Recognition of a heavy-metal-associated domain by a nanobody

Target, a heavy-metal-associated domain-containing protein from Xanthomonadaceae: MEFHVRASRPLPPLAIIEDALLAFDPASVVDLDLVQGLRVNAAIDAAQLVELLNGVGGHVLPDEVEQQPSVCCGGCSG

Starting nanobody, numbered sequentially like the target: QVQLQESGGGLVQPGGSLRLSCAASGFTDGKYVTSWVRQAPGEGREWVSVITWIRGYTYYVDSVKGRFTIARDNVKNTLYLLMDSLKSDDTAVYYCAKLNISPGGTLYLYWGQGTQVTVSS

Folding the sequences together gives this model.
């Protein structure tokens, strides 16, 4: 599933988030976009993503996590 | 039964040092992110330091960089926070926190009971 997280509070460093997500889902992909915020593609649901981000020092609200439409091959043309 | 127990807190003068310890017991084998979190009276919780599972990346909040060091002993299941050059603003209850990030498991954040650190002249 793909998510965009546009937190109103600063997020932890991307490396911390990435390492945590890779432990949970080794196939996860994350990056930080200046417009869309944190972008996450992982085998995780929205509630789990909020718990993970806040468990490593984030201040993310459930309303700040936007699940993207399901796509078969989002980002796989790279 | 899962337990996190902090120790090493106390009263110290500004410029002093403390070493906090967090002993973990009852945790299943798995993948965890471990952290020190503090809460001053009337304030929210502040993540002071984090150490990640795979690469062991460390993070420190800017107010403690260069003064605090997080260390993890996975053999003893113990987390440490070495605090140098303590300031009155460091006064808080310090909690050990452990986030279960094991695949297929429950994403859950476990907390210790806290140890008081007071920096006062």

The site was largely helical and nonpolar. The binder's CDR2 loop lay against target P13 to A23 and hydrogen-bonded to target D19. CDR3 covered target A20, A23, F24, Q48, L52 and G55, while framework W47 rested on target G55 to V56 and G57. All structures and effects on binding were computed, not measured. Each mutant was built from and compared with the reference, the best design up to that point.

1. The binder received V33K, Y57R, I101A and L107H. V33 had touched target V56, Y57 target A15, I101 target A20 and A23, and L107 target F24, Q48 and L52. The predicted outcome was a steep decline in binding. The mutant could not be placed reliably, perhaps because nonpolar contacts had become polar or smaller.

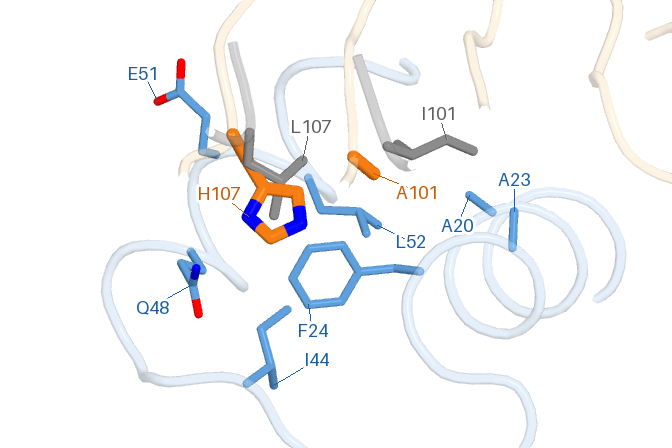
L107H and I101A, laid onto the reference pose near target A20, F24 and L52, with old side chains gray, new ones orange and target residues blue. Only one of the repeated predictions is pictured each time, with dashes for its possible hydrogen bonds; the text goes by what most predictions agree on, which may be fewer bonds.

2. R55Q replaced an arginine lying against target D19, and L107D the leucine on target F24, Q48 and L52. With these mutations, binding would probably be severely compromised. No dependable model of the complex emerged. The cost of burying a carboxylate beside hydrophobic residues was a plausible cause.

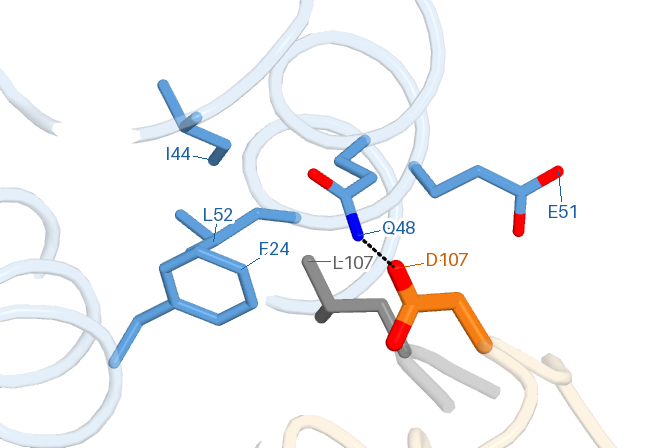
L107D beside target F24, Q48 and L52.

3. L99H and I101Y were evaluated together. L99 had contacted target L52 and G55, and I101 target A20 and A23. This mutant was predicted to bind far more weakly than the reference. Its orientation was uncertain, and polar rings may have fitted poorly where aliphatic groups had sat.

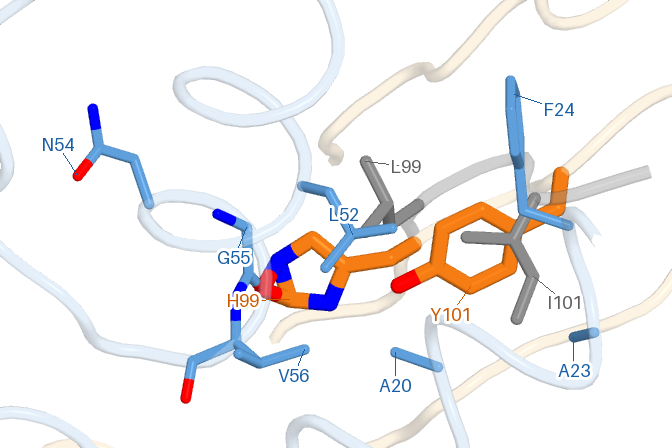
I101Y and L99H near target A20, A23, L52 and G55.

4. I54L, R55E, I101L and S102I were combined. I54 had touched target L22 and A23, R55 target D19, and I101 target A20 and A23, while S102 grazed target F24. Modeled binding roughly paralleled the reference, which was retained. L101 exchanged target A23 for L52. Both L54 and E55 kept backbone hydrogen bonds to target D19, which may explain the tolerance of a charge reversal.

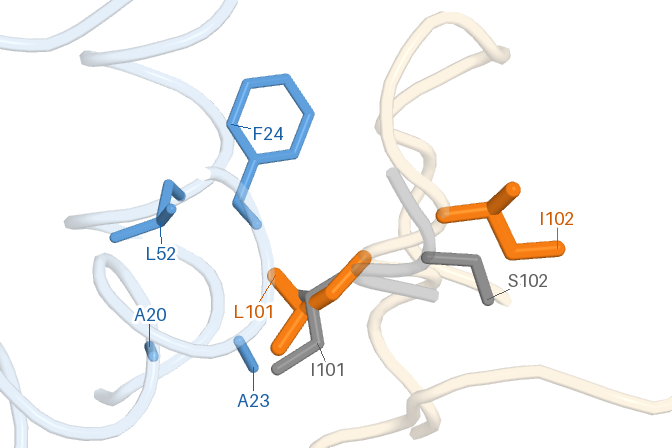
I101L and S102I near target A20, A23, F24 and L52.

5. G105K and L107I were introduced. G105 had skimmed target F24, and L107 had rested on target F24, Q48 and L52. The predicted outcome was an improvement, and this mutant became the reference. I107 additionally reached target I44 and E51, whereas K105 only brushed target F24 and Q48. W53 gained contact with target A23, and I101 with target L52. Isoleucine's branching may have suited this patch, though neither mutation was tested alone.

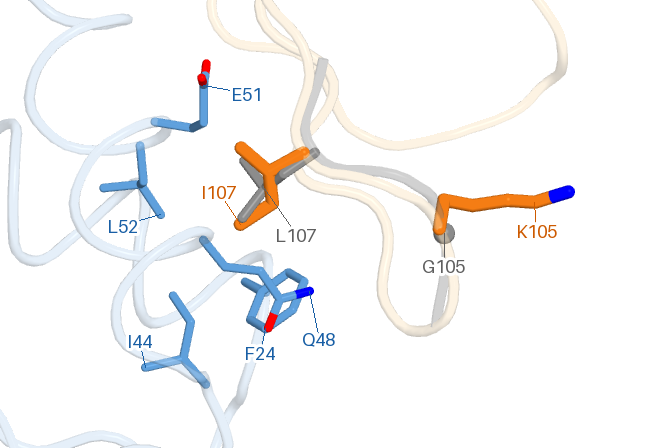
L107I and G105K beside target F24, I44, Q48, E51 and L52.

6. The next mutant carried W53Y, R55N, L99T and L109N. W53 had touched target A23, R55 target D19, L99 target L52 and G55, and L109 target G55. Binding would probably be compromised. Y53 and N55 kept their backbone bonds, but T99 lost target L52, N109 left the interface, and W47 lost target V56. Thinner hydrophobic cover was the likely reason.

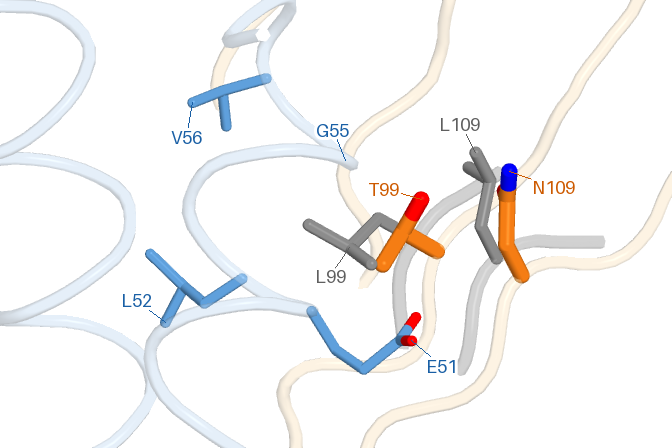
L99T and L109N near target L52, G55 and V56.

7. S102I and P103A were evaluated where the serine grazed target F24 and the proline pressed against it. The mutant was expected to bind more weakly than the reference. Both contacts persisted, but despite gains elsewhere, hydrogen bonds from W47 to target G55 and W53 to target D19 disappeared. The contacts did not single out either mutation.

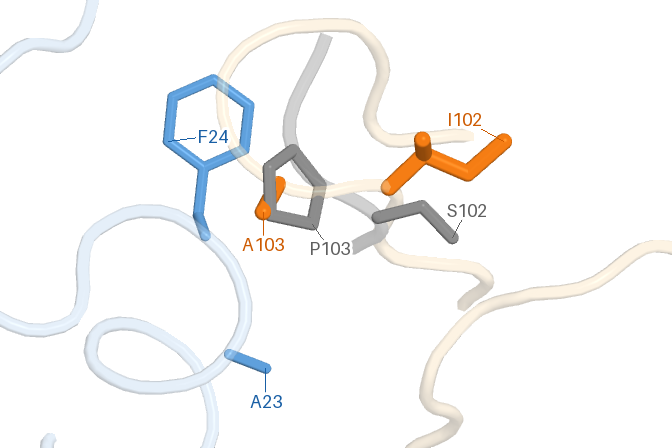
P103A and S102I beside target A23 and F24.

8. V33Y enlarged the CDR1 valine that touched target V56. Predicted binding fell far short of the reference. Y33 hydrogen-bonded to target D19 and A20, but W47 lost its bond to target G55, and T52 its bond to target D19. The large ring probably made its new contacts at the expense of the surrounding fit.

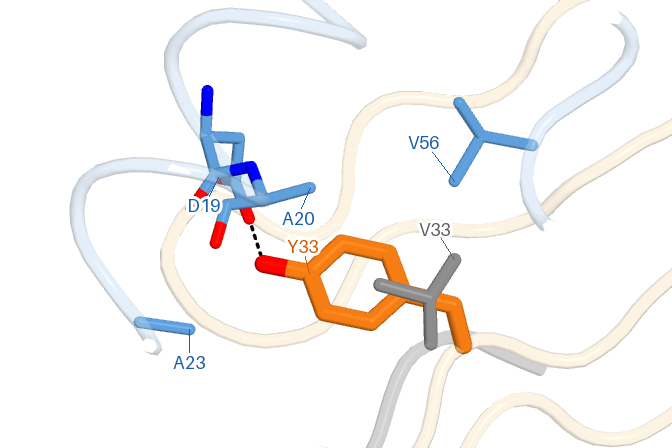
V33Y among target D19, A20, A23 and V56.

9. L99I was made at the leucine on target L52 and G55. The computed outcome was a large decline. I99 kept both neighbors, while W47 lost its hydrogen bond to the target G55 backbone. Branching nearer the main chain may have hindered close approach, though the contacts hardly explained so large an effect.

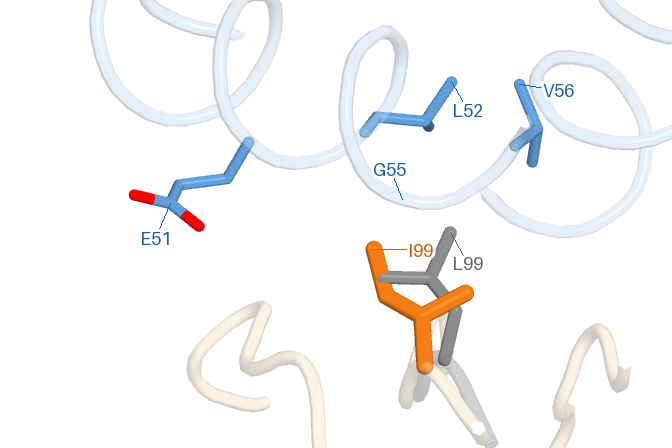
L99I beside target L52 and G55.

10. S35G removed a side chain that only lightly met target G55. Binding would probably be greatly impaired. G35 made no lasting contact, and although CDR3 gained contacts with target F24, the bonds from W47 to target G55 and W53 to target D19 were lost. The serine may have supported the binding surface from within.

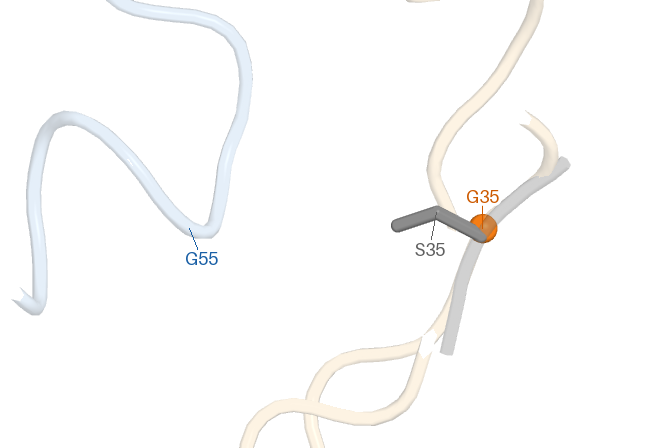
S35G near target G55.

11. R55G, Y57L, S102I and I107L were evaluated. R55 had touched target D19, Y57 target A15, S102 the edge of target F24, and I107 target F24, I44, Q48, E51 and L52. The mutant was predicted to bind far more weakly. L107 no longer reached target I44 or E51, and W47 parted from target G55. This was consistent with a preference for I107, without isolating it.

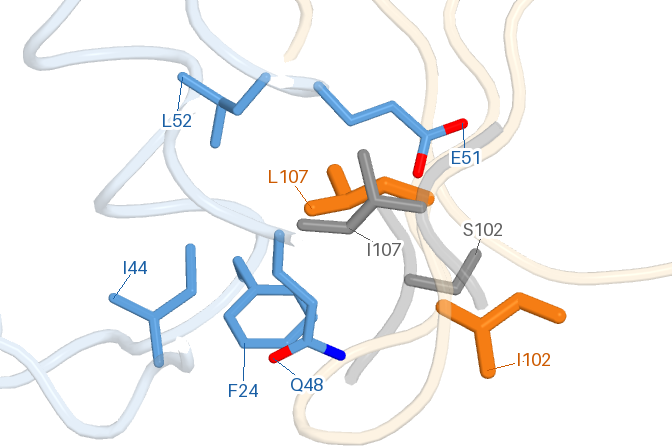
I107L and S102I near target F24, I44, E51 and L52.

12. W53A truncated a tryptophan that lay on target A23 and bonded through its backbone to target D19. In modeled binding the mutant outperformed the reference and replaced it. A53 kept the backbone bond but lost target A23, and Y57 lost target A15. The contacts did not explain the gain, although less bulk might have eased strain in CDR2.

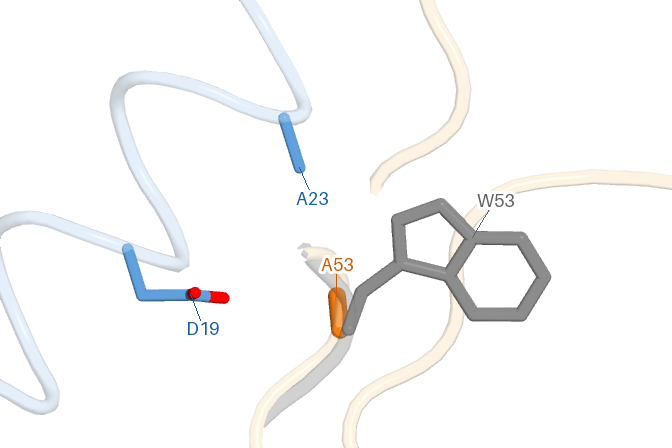
W53A beside target D19 and A23.

13. CDR1 received D29F and K31R. D29 had made no stable contact, and K31 had rested on target A23. The predicted outcome was a sharp decline. Neither new residue engaged the target, while V33 lost target V56, W47 target G55, and V50 target I16. The spread of these losses suggested that the whole binder had shifted.

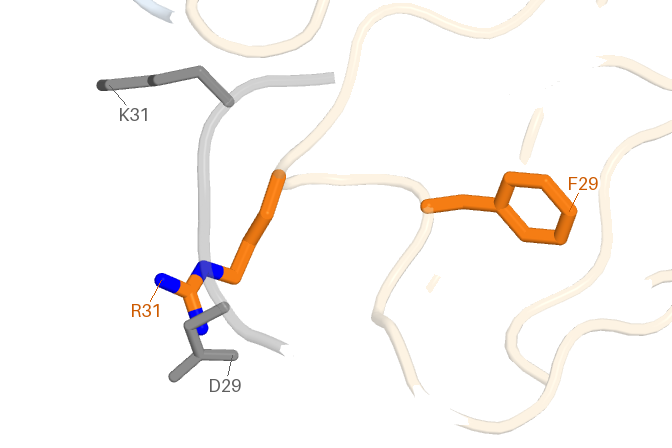
K31R and D29F, with the reference binder laid onto the new pose.

14. K31R alone replaced the lysine on target A23. Binding would probably be about unchanged, and the reference stood. R31 kept the contact and added a hydrogen bond to the target A23 backbone, to no evident benefit. This implicated D29F, alone or in combination, in the preceding decline.

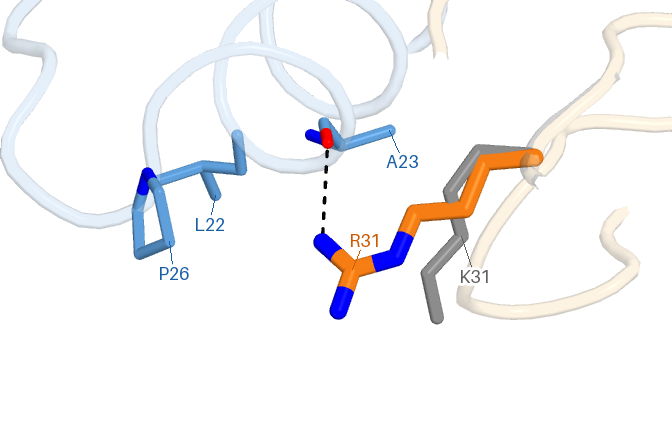
K31R beside target L22, A23 and P26.

15. Y59F, N100R, P103A and T106S were evaluated. Y59 had touched target P13 and I16, and P103 target F24, while N100 and T106 had no steady partners. The mutant was predicted to bind more strongly and became the reference. F59 added target A15, A103 and S106 made only glancing contacts, and R100 made none. New backbone hydrogen bonds joined G104 to target F24, K105 to target Q48, and R45 to target H59. CDR3 may have settled more favorably, but no single mutation could be credited. P103A had also appeared in mutant 7, so its effect might depend on its neighbors.

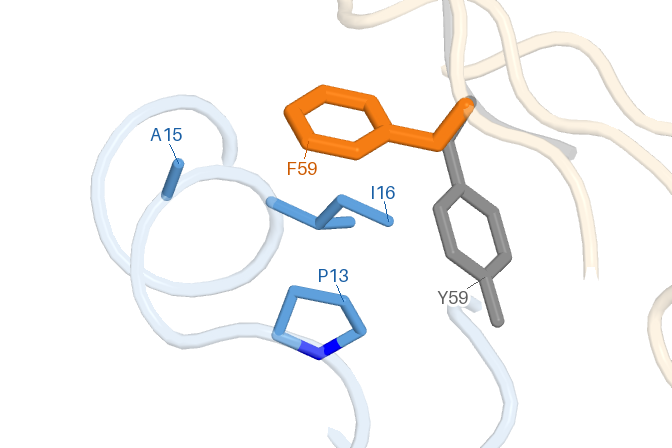
Y59F beside target P13, A15 and I16.

16. A53W, F59Y and I107L restored earlier residues, alongside Y108T. A53 had bonded to target D19, F59 had touched target P13, A15 and I16, and I107 target F24, Q48, E51 and L52. Y108 had no steady partner. Predicted binding greatly underperformed the reference. W53 lost the backbone bond, Y59 lost target A15, and L107 lost target E51. A new salt bridge from R55 to target E18 apparently did not compensate.

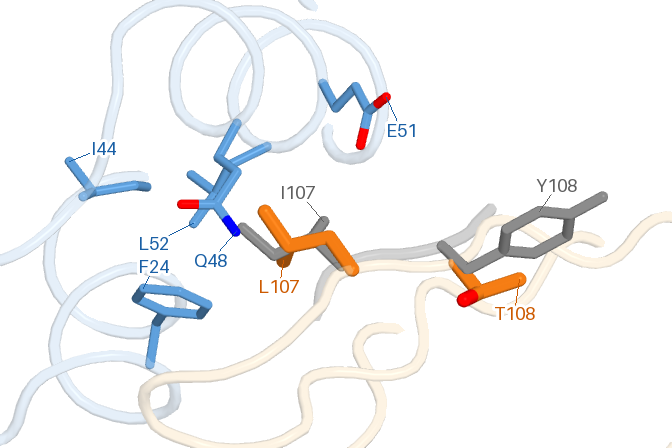
I107L and Y108T near target F24, Q48, E51 and L52.

17. K31N and I54S were introduced. K31 had touched target A23, and I54 had covered target D19, L22 and A23. The computed outcome was a large decline. N31 kept its contact, whereas S54 gained a hydrogen bond to target D19 but gave up the isoleucine's packing. Losing that nonpolar cover was the likelier cause.

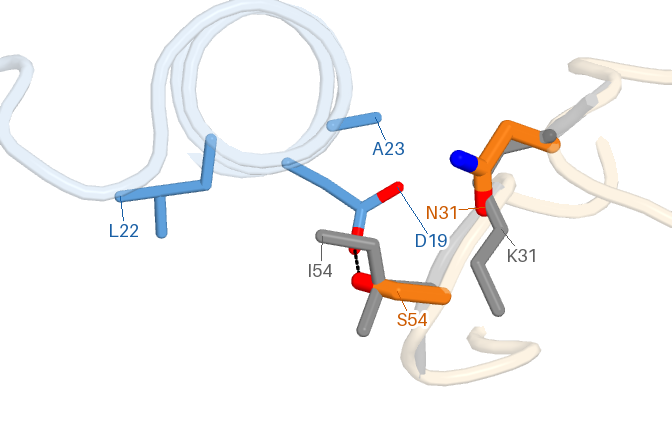
I54S and K31N beside target D19, L22 and A23.

Mutant 15 was the best design overall and was predicted to bind far better than the starting nanobody. It carried W53A, Y59F, N100R, P103A, G105K, T106S and L107I.

Final sequence: QVQLQESGGGLVQPGGSLRLSCAASGFTDGKYVTSWVRQAPGEGREWVSVITAIRGYTFYVDSVKGRFTIARDNVKNTLYLLMDSLKSDDTAVYYCAKLRISAGKSIYLYWGQGTQVTVSS

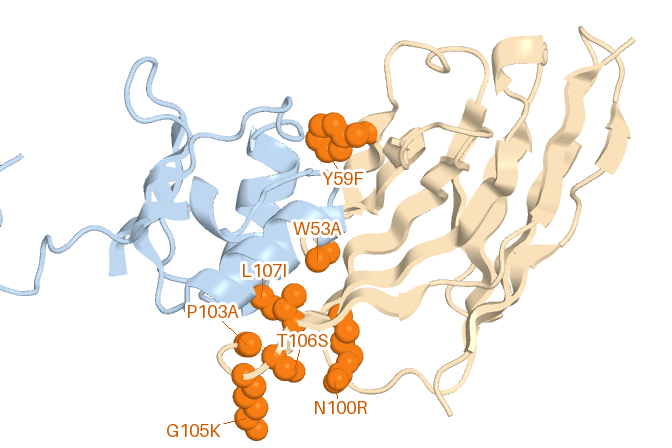
The final complex, with the target pale blue, the binder pale orange and the mutated side chains as orange spheres.

The predictions favored a closely fitted nonpolar surface secured by backbone hydrogen bonds. Aliphatic side chains carried much of it: I54 on target L22 and A23, L99 and L109 on target G55, I101 on target A20, A23 and F24, and I107 between target F24 and L52. Aromatic W47 covered target G55 to G57, and F59 covered target P13, A15 and I16. The backbone of binder residues 53 to 55 held target D19, and that of 104 and 105 held target F24 and Q48.

Single mutations favored valine over tyrosine at binder position 33, serine over glycine at 35, alanine over tryptophan at 53, and leucine over isoleucine at 99. Lysine and arginine served about equally at 31. Combined mutations argued, less conclusively, against polar residues at 54, 99 and 107, leucine at 107, and phenylalanine at 29. Added hydrogen bonds or salt bridges were not predicted to help when they came at the cost of the existing fit.